Interviewer: What chemical problem does this site pose?

Designer: The target, an anti-sigma factor antagonist from a Phycisphaerae bacterium, presents a helical surface where small and greasy residues lie beside lysines and arginines. A binder must cover the former while accommodating the charges. All structures and binding effects here are calculated, not measured.

Interviewer: The target is: MSIRVVRADERLSHVALSGQLTQLGVERAMGEFLTHTAKRGVDTIVELTEVTFLASAGLGLLASVRKQLKRTGAKMVLLNPSAQVARAIRTSRMDILFPITDNLDQALAALGID

The starting minibinder is: SSLLERLADLLNTVYIEYILYEEEGHSEKKLEKYKKKVKKKVDKLKKKVKEALKKINSEKKTKYYNELIKMIEKYISD

Predicted structure:
Amino acid sequence: MSIRVVRADERLSHVALSGQLTQLGVERAMGEFLTHTAKRGVDTIVELTEVTFLASAGLGLLASVRKQLKRTGAKMVLLNPSAQVARAIRTSRMDILFPITDNLDQALAALGID
Amino acid sequence: SSLLERLADLLNTVYIEYILYEEEGHSEKKLEKYKKKVKKKVDKLKKKVKEALKKINSEKKTKYYNELIKMIEKYISD
Repeated sequence: MSIRVVRADERLSHVALSGQLTQLGVERAMGEFLTHTAKRGVDTIVELTEVTFLASAGLGLLASVRKQLKRTGAKMVLLNPSAQVARAIRTSRMDILFPITDNLDQALAALGID
Repeated sequence: SSLLERLADLLNTVYIEYILYEEEGHSEKKLEKYKKKVKKKVDKLKKKVKEALKKINSEKKTKYYNELIKMIEKYISD
């Protein structure tokens, strides 16, 4: 699991994840992920374009960040999961927690950012 | 997969089930009853994780698993 910061300003955190969001991947990168998302406390895009696998540890981490952001009124959206990853989200029913968007324009619109 | 990895998977699964239950709009009475049940499961898993961590002399894994459990406990208590 690797993390790339695409945008970080007063209005938006855009973080792109890559690789496998498994227990081991989350163990290695949870602190860095939290630093760029929950700890910034602003509207957040988590981009899944290069994510190849999503397990319970990854889902748990995403849900935890969402709850933390919600405390400050910030929203979280998911961007561009593969069909396999999107299916994992829907099968686990976690799609009720975060909007899944197909492109940046949709993600920004879901957050109300023009 | 190691015993720690299996325990972490169980923790995350219990946690995800709680998160979904919370979001599904159940009554406050049902949510509080379920929350008590989940807290007991997390407490049991926490104990097993601590026992497994004593067998592994790793400060990095101990810090991570303590942080994971603390985050889950905070979510459920809120």

What happens with methionine in place of the binder's Ile16, arginine in place of Glu22 and methionine in place of Lys61?

Designer: Predicted binding is far weaker, with no reliable pose. In the starting design, Ile16 rests against target Ser56 and Leu59, while Glu22 and Lys61 form salt bridges with target Lys67 and Glu27. Arginine may repel Lys67, but the edits cannot be separated.

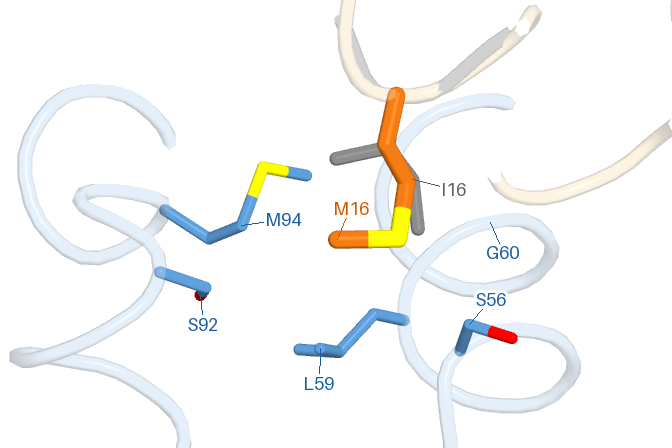
Methionine in place of Ile16 near target Ser56 and Leu59, with the old side chain gray, the new orange and target residues blue. Here and below, any dashes link polar atoms that lie close in one sampled model; a bond that most other predictions lack is treated as absent in the text.

Interviewer: And leucine in place of Ile19, with aspartate in place of Glu22?

Designer: Predicted binding is about unchanged. Residue 19 keeps target Ala63 and trades Leu97 for Lys67, while the shorter acid still pairs with Lys67. The starting design remains the current lead.

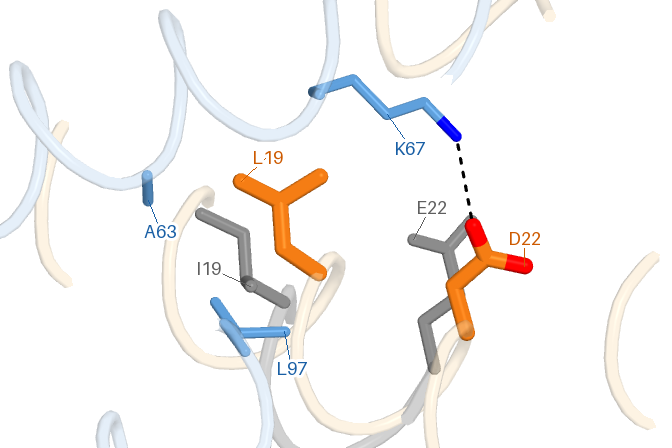
Leucine in place of Ile19 and aspartate in place of Glu22, with target Ala63, Lys67 and Leu97.

Interviewer: What about asparagine in place of Ile16, aspartate in place of Tyr64 and tyrosine in place of Asp78?

Designer: They are predicted to diminish binding sharply, leaving no dependable pose. Tyr64, on the binder's third helix, covers target Val26, Glu27 and Met30 and hydrogen-bonds to Gln23. Making both it and Ile16 polar probably sacrifices hydrophobic packing, and Asp78's bridge to target Arg71 goes too.

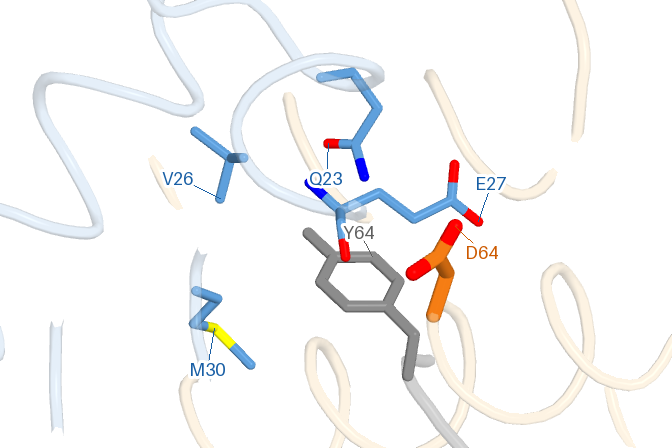
Aspartate in place of Tyr64, laid onto the earlier pose beside target Gln23, Val26, Glu27 and Met30.

Interviewer: Proline in place of Ile19 and phenylalanine in place of Tyr64?

Designer: Predicted binding is much weaker, and the pose is uncertain. Proline lacks the backbone hydrogen a helix needs and may distort the first helix. Phenylalanine also loses the hydroxyl, so neither edit can be singled out.

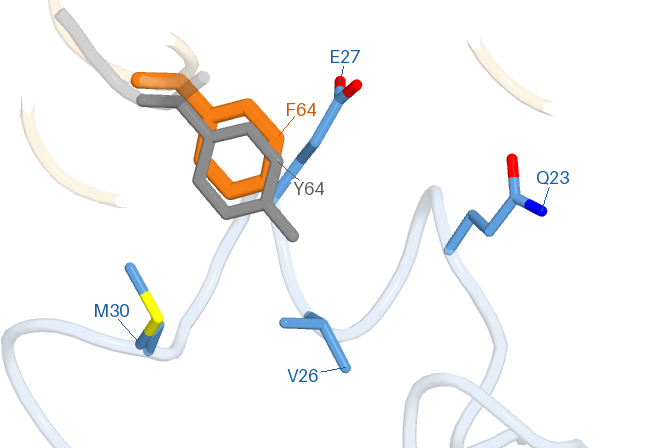
Phenylalanine in place of Tyr64, with target Gln23, Val26, Glu27 and Met30.

Interviewer: How does glutamine in place of Asn12 fare?

Designer: This edit is predicted to boost binding greatly, and the mutant becomes the current lead. Both amides hydrogen-bond to target Gln23 and sit against Ser56 and Ala57. Binder Ile19 gains target Met94, while Asp9 loses its bond to target Ser56. The longer side chain may seat the helix better, though these contacts hardly explain so large a gain.

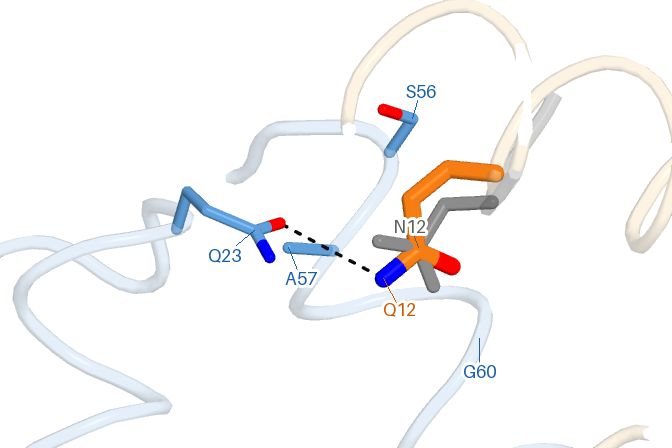
Glutamine in place of Asn12, with target Gln23, Ser56 and Ala57.

Interviewer: Then arginine in place of Gln12, with isoleucine in place of Leu68?

Designer: Predicted binding is far weaker. Arginine still lies against target Ser56 and Ala57 but loses the Gln23 bond, and residue 68 gives up its faint touch on target Gln23 and Met30. Binder Ile19 and Leu20 both leave target Met94, suggesting a shifted helix.

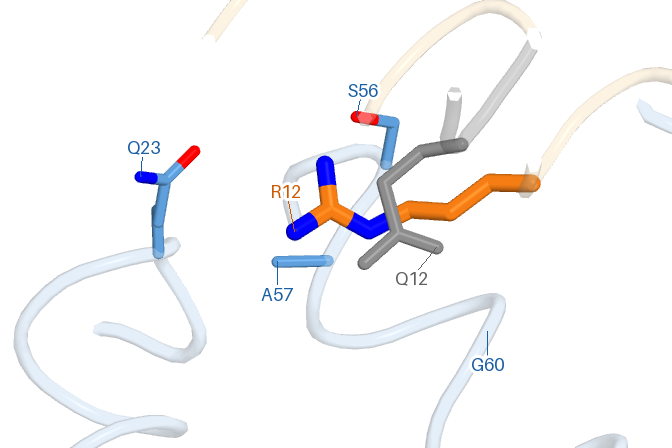
Arginine in place of Gln12, with target Gln23, Ser56 and Ala57.

Interviewer: Phenylalanine in place of Tyr15 and aspartate in place of Tyr75?

Designer: Predicted binding is stronger, making this the current lead. Phe15 gives up a hydrogen bond to target Ser64 but lies across Gly60, Ala63 and Ser64, small residues that leave room for a ring. Asp75 hydrogen-bonds to Ser64 and adds a salt bridge with target Arg71. Either edit could be responsible.

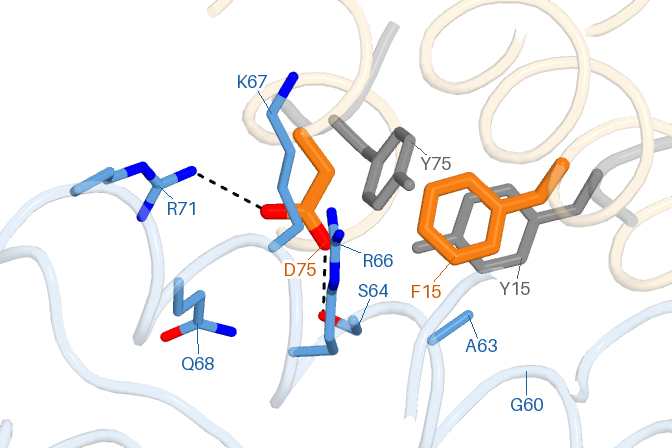
Phenylalanine in place of Tyr15 and aspartate in place of Tyr75, with target Gly60, Ala63, Ser64 and Arg71.

Interviewer: What of asparagine in place of Asp9 and leucine in place of Tyr64?

Designer: The pair is predicted to diminish binding greatly. Asn9 keeps the bond to target Ser56, but Leu64 reaches only target Glu27, abandoning Gln23, Val26 and Met30. The missing ring seems the likelier cause.

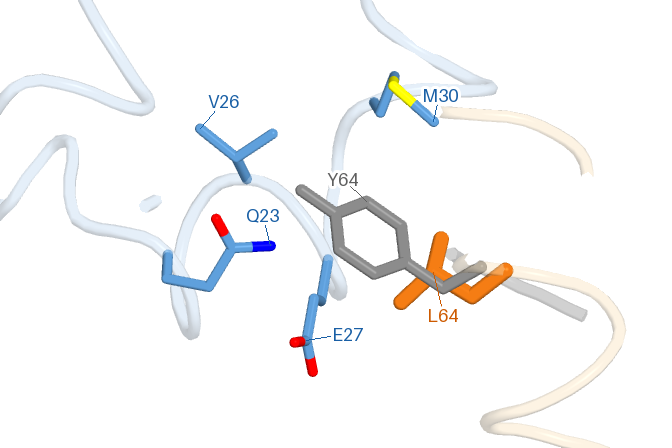
Leucine in place of Tyr64, with target Gln23, Val26, Glu27 and Met30.

Interviewer: Histidine in place of Ala8, leucine in place of Lys61 and asparagine in place of Asp78?

Designer: Predicted binding barely moves. His8 adds target Ala57 to its Gln23 contact, while the bridges from Lys61 to target Glu27 and Asp78 to target Arg71 disappear. Those pairs may matter little, or the histidine may compensate.

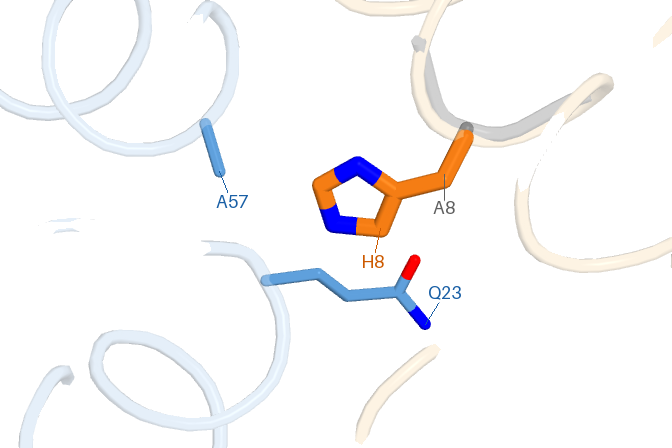
Histidine in place of Ala8, with target Gln23 and Ala57.

Interviewer: Isoleucine in place of Leu20, isoleucine in place of Val49 and proline in place of Lys70?

Designer: Together they are predicted to boost binding, giving a new current lead. Ile20 keeps target Arg93 and Ile96 but loses Leu97, and residues 49 and 70 have no lasting target contact before or after. Binder Glu5 gains target Gln23 as Ala8 and Tyr64 loosen their hold on it. The contacts leave the gain unexplained.

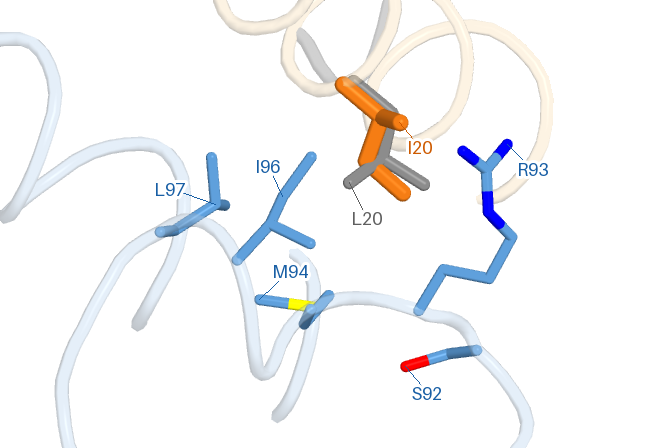
Isoleucine in place of Leu20, with target Arg93, Ile96 and Leu97.

Interviewer: And phenylalanine in place of Ile20?

Designer: Predicted binding is weaker. The ring gains target Met94 and Leu97 but leaves Ile96. Its bulk may displace neighbours, since binder Ile16 loses target Met94 and Glu24 loses its bridge to target Arg93.

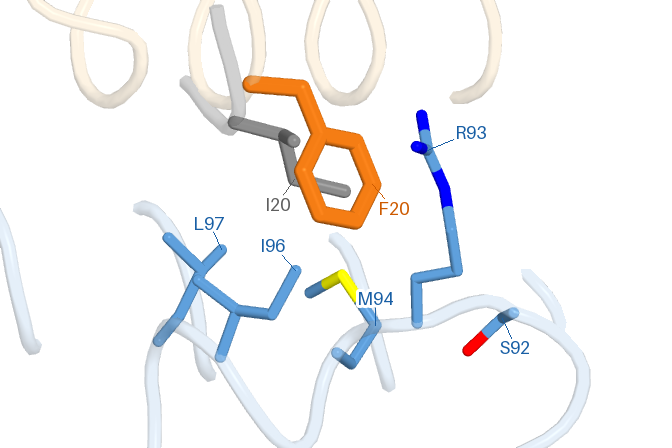
Phenylalanine in place of Ile20, with target Arg93, Met94, Ile96 and Leu97.

Interviewer: Leucine in place of Ile20?

Designer: Predicted binding stays level, so Ile20 remains. Leucine regains target Leu97 while keeping Arg93 and Ile96. Since either isomer serves, the earlier gain probably owes more to Ile49, Pro70 or both.

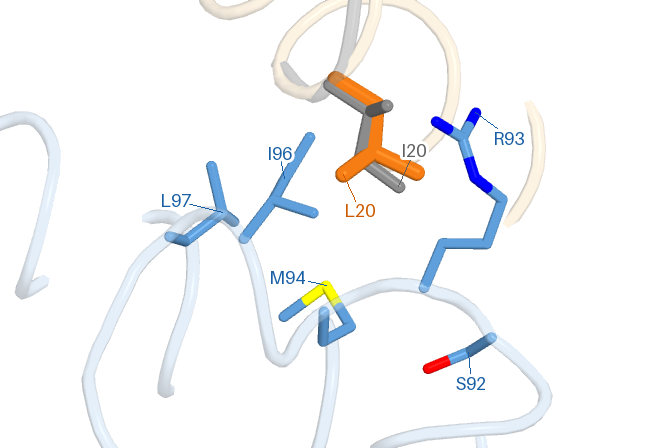
Leucine in place of Ile20, with target Arg93, Ile96 and Leu97.

Interviewer: Glycine in place of Ala8, aspartate in place of Glu23 and leucine in place of Asp75?

Designer: No real change in binding is predicted. Residue 8 only grazed target Gln23 anyway. Asp23 loses target Ile96 but keeps the bridges to Arg66 and Lys70. Leu75 exchanges polar bonds for packing against target Ser64, Lys67 and Gln68, so an acid there seems optional.

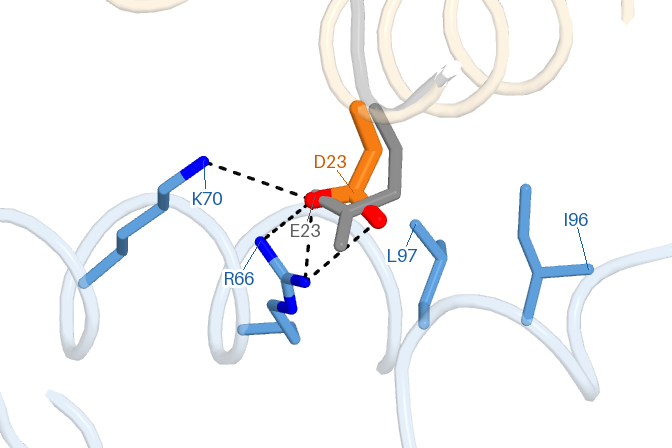
Aspartate in place of Glu23, with target Arg66, Lys70, Ile96 and Leu97.

Interviewer: Alanine in place of Glu22, leucine in place of Tyr65 and glutamate in place of Asp78?

Designer: Predicted binding is much weaker. Glu78 still bridges to target Arg71, but Ala22 cannot pair with target Lys67, and residue 65 loses its light touch on target Gln23 and Glu27. The lost bridge is a plausible contributor.

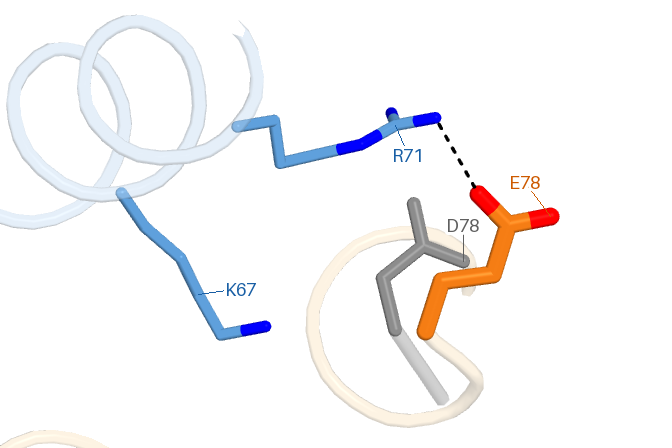
Glutamate in place of Asp78, with target Lys67 and Arg71.

Interviewer: Histidine in place of Ala8, isoleucine in place of Tyr64 and tryptophan in place of Asp78?

Designer: These are predicted to diminish binding steeply. His8 hydrogen-bonds to target Gln23, but Ile64 loses target Val26 and Met30, and Trp78 finds no steady partner. As with leucine, a smaller residue 64 seems to leave that patch uncovered.

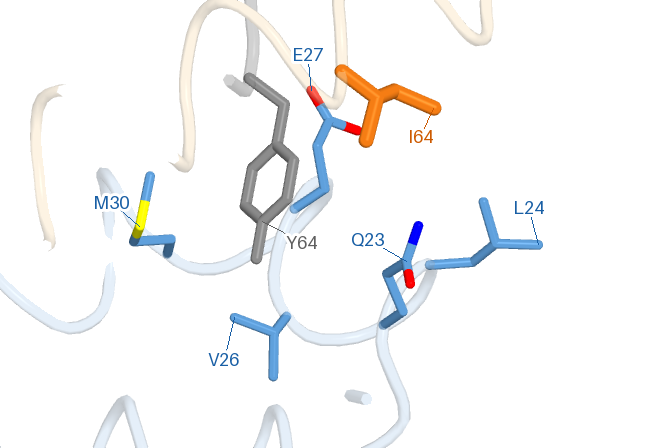
Isoleucine in place of Tyr64, with target Val26, Glu27 and Met30.

Interviewer: Lysine in place of Glu22 and tryptophan in place of Tyr65?

Designer: Predicted binding is far weaker, and no trustworthy pose emerges. Lysine puts a positive charge where glutamate paired with target Lys67, which suggests repulsion, though the larger ring at 65 may also interfere.

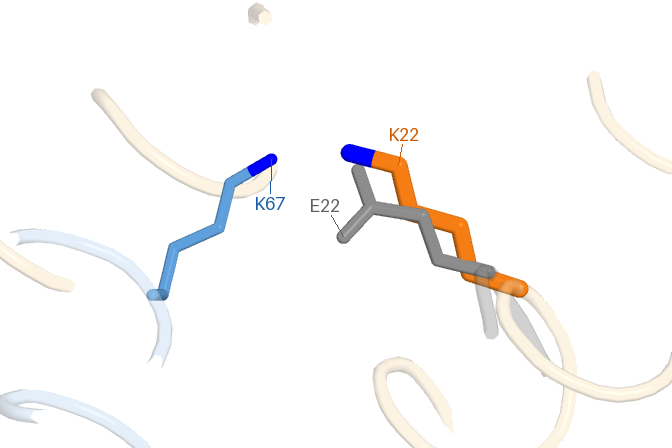
Lysine in place of Glu22, with target Lys67.

Interviewer: Alanine in place of Glu22, aspartate in place of Glu67 and methionine in place of Lys74?

Designer: Predicted binding is weaker. Residue 67 only brushes target Met30 either way. Met74 removes a like charge near target Arg71 but scarcely reaches it. Any relief is apparently outweighed, perhaps by Ala22 losing the bridge to target Lys67.

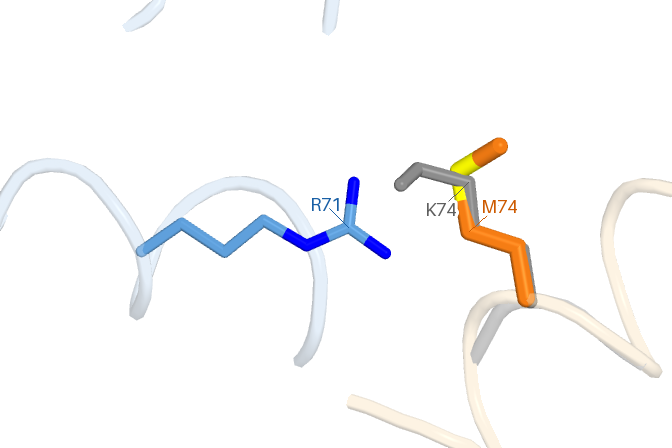
Methionine in place of Lys74, with target Arg71.

Interviewer: Which design is best overall?

Designer: The current lead, carrying Gln12, Phe15, Ile20, Ile49, Pro70 and Asp75. Its modelled interface is confident, and predicted binding is far stronger than at the start.

Its sequence is: SSLLERLADLLQTVFIEYIIYEEEGHSEKKLEKYKKKVKKKVDKLKKKIKEALKKINSEKKTKYYNELIPMIEKDISD

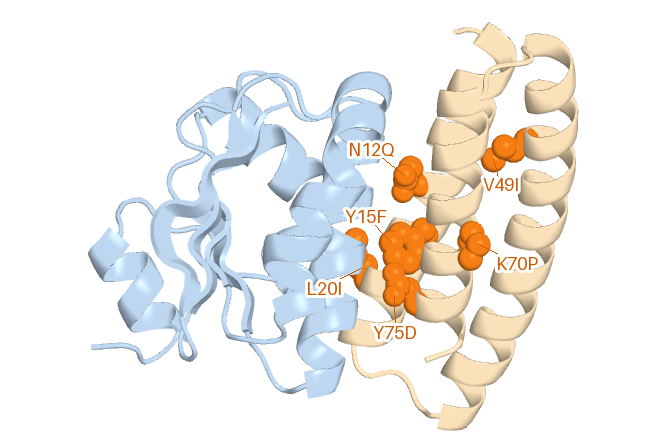
The final complex, target pale blue and binder pale orange, with side chains that differ from the start as orange spheres.

Interviewer: What does this target want from a binder?

Designer: The predictions favor a largely hydrophobic first helix edged with acids. They favor glutamine at 12 against target Ser56 and Ala57, a ring at 15 over target Gly60 and Ala63, and branched aliphatic residues at 16, 19 and 20 against target Leu59, Met94, Ile96 and Leu97. Acids at 22, 23 and 24 meet target Lys67, Arg66 and Arg93. On the third helix, they favor tyrosine at 64 over target Val26 and Met30, while 8, 61, 75 and 78 look more forgiving.

They disfavor phenylalanine at 20. On evidence from combined edits only, they also argue against arginine at 12, proline at 19, shrinking Tyr64, and removing or reversing the charge at 22.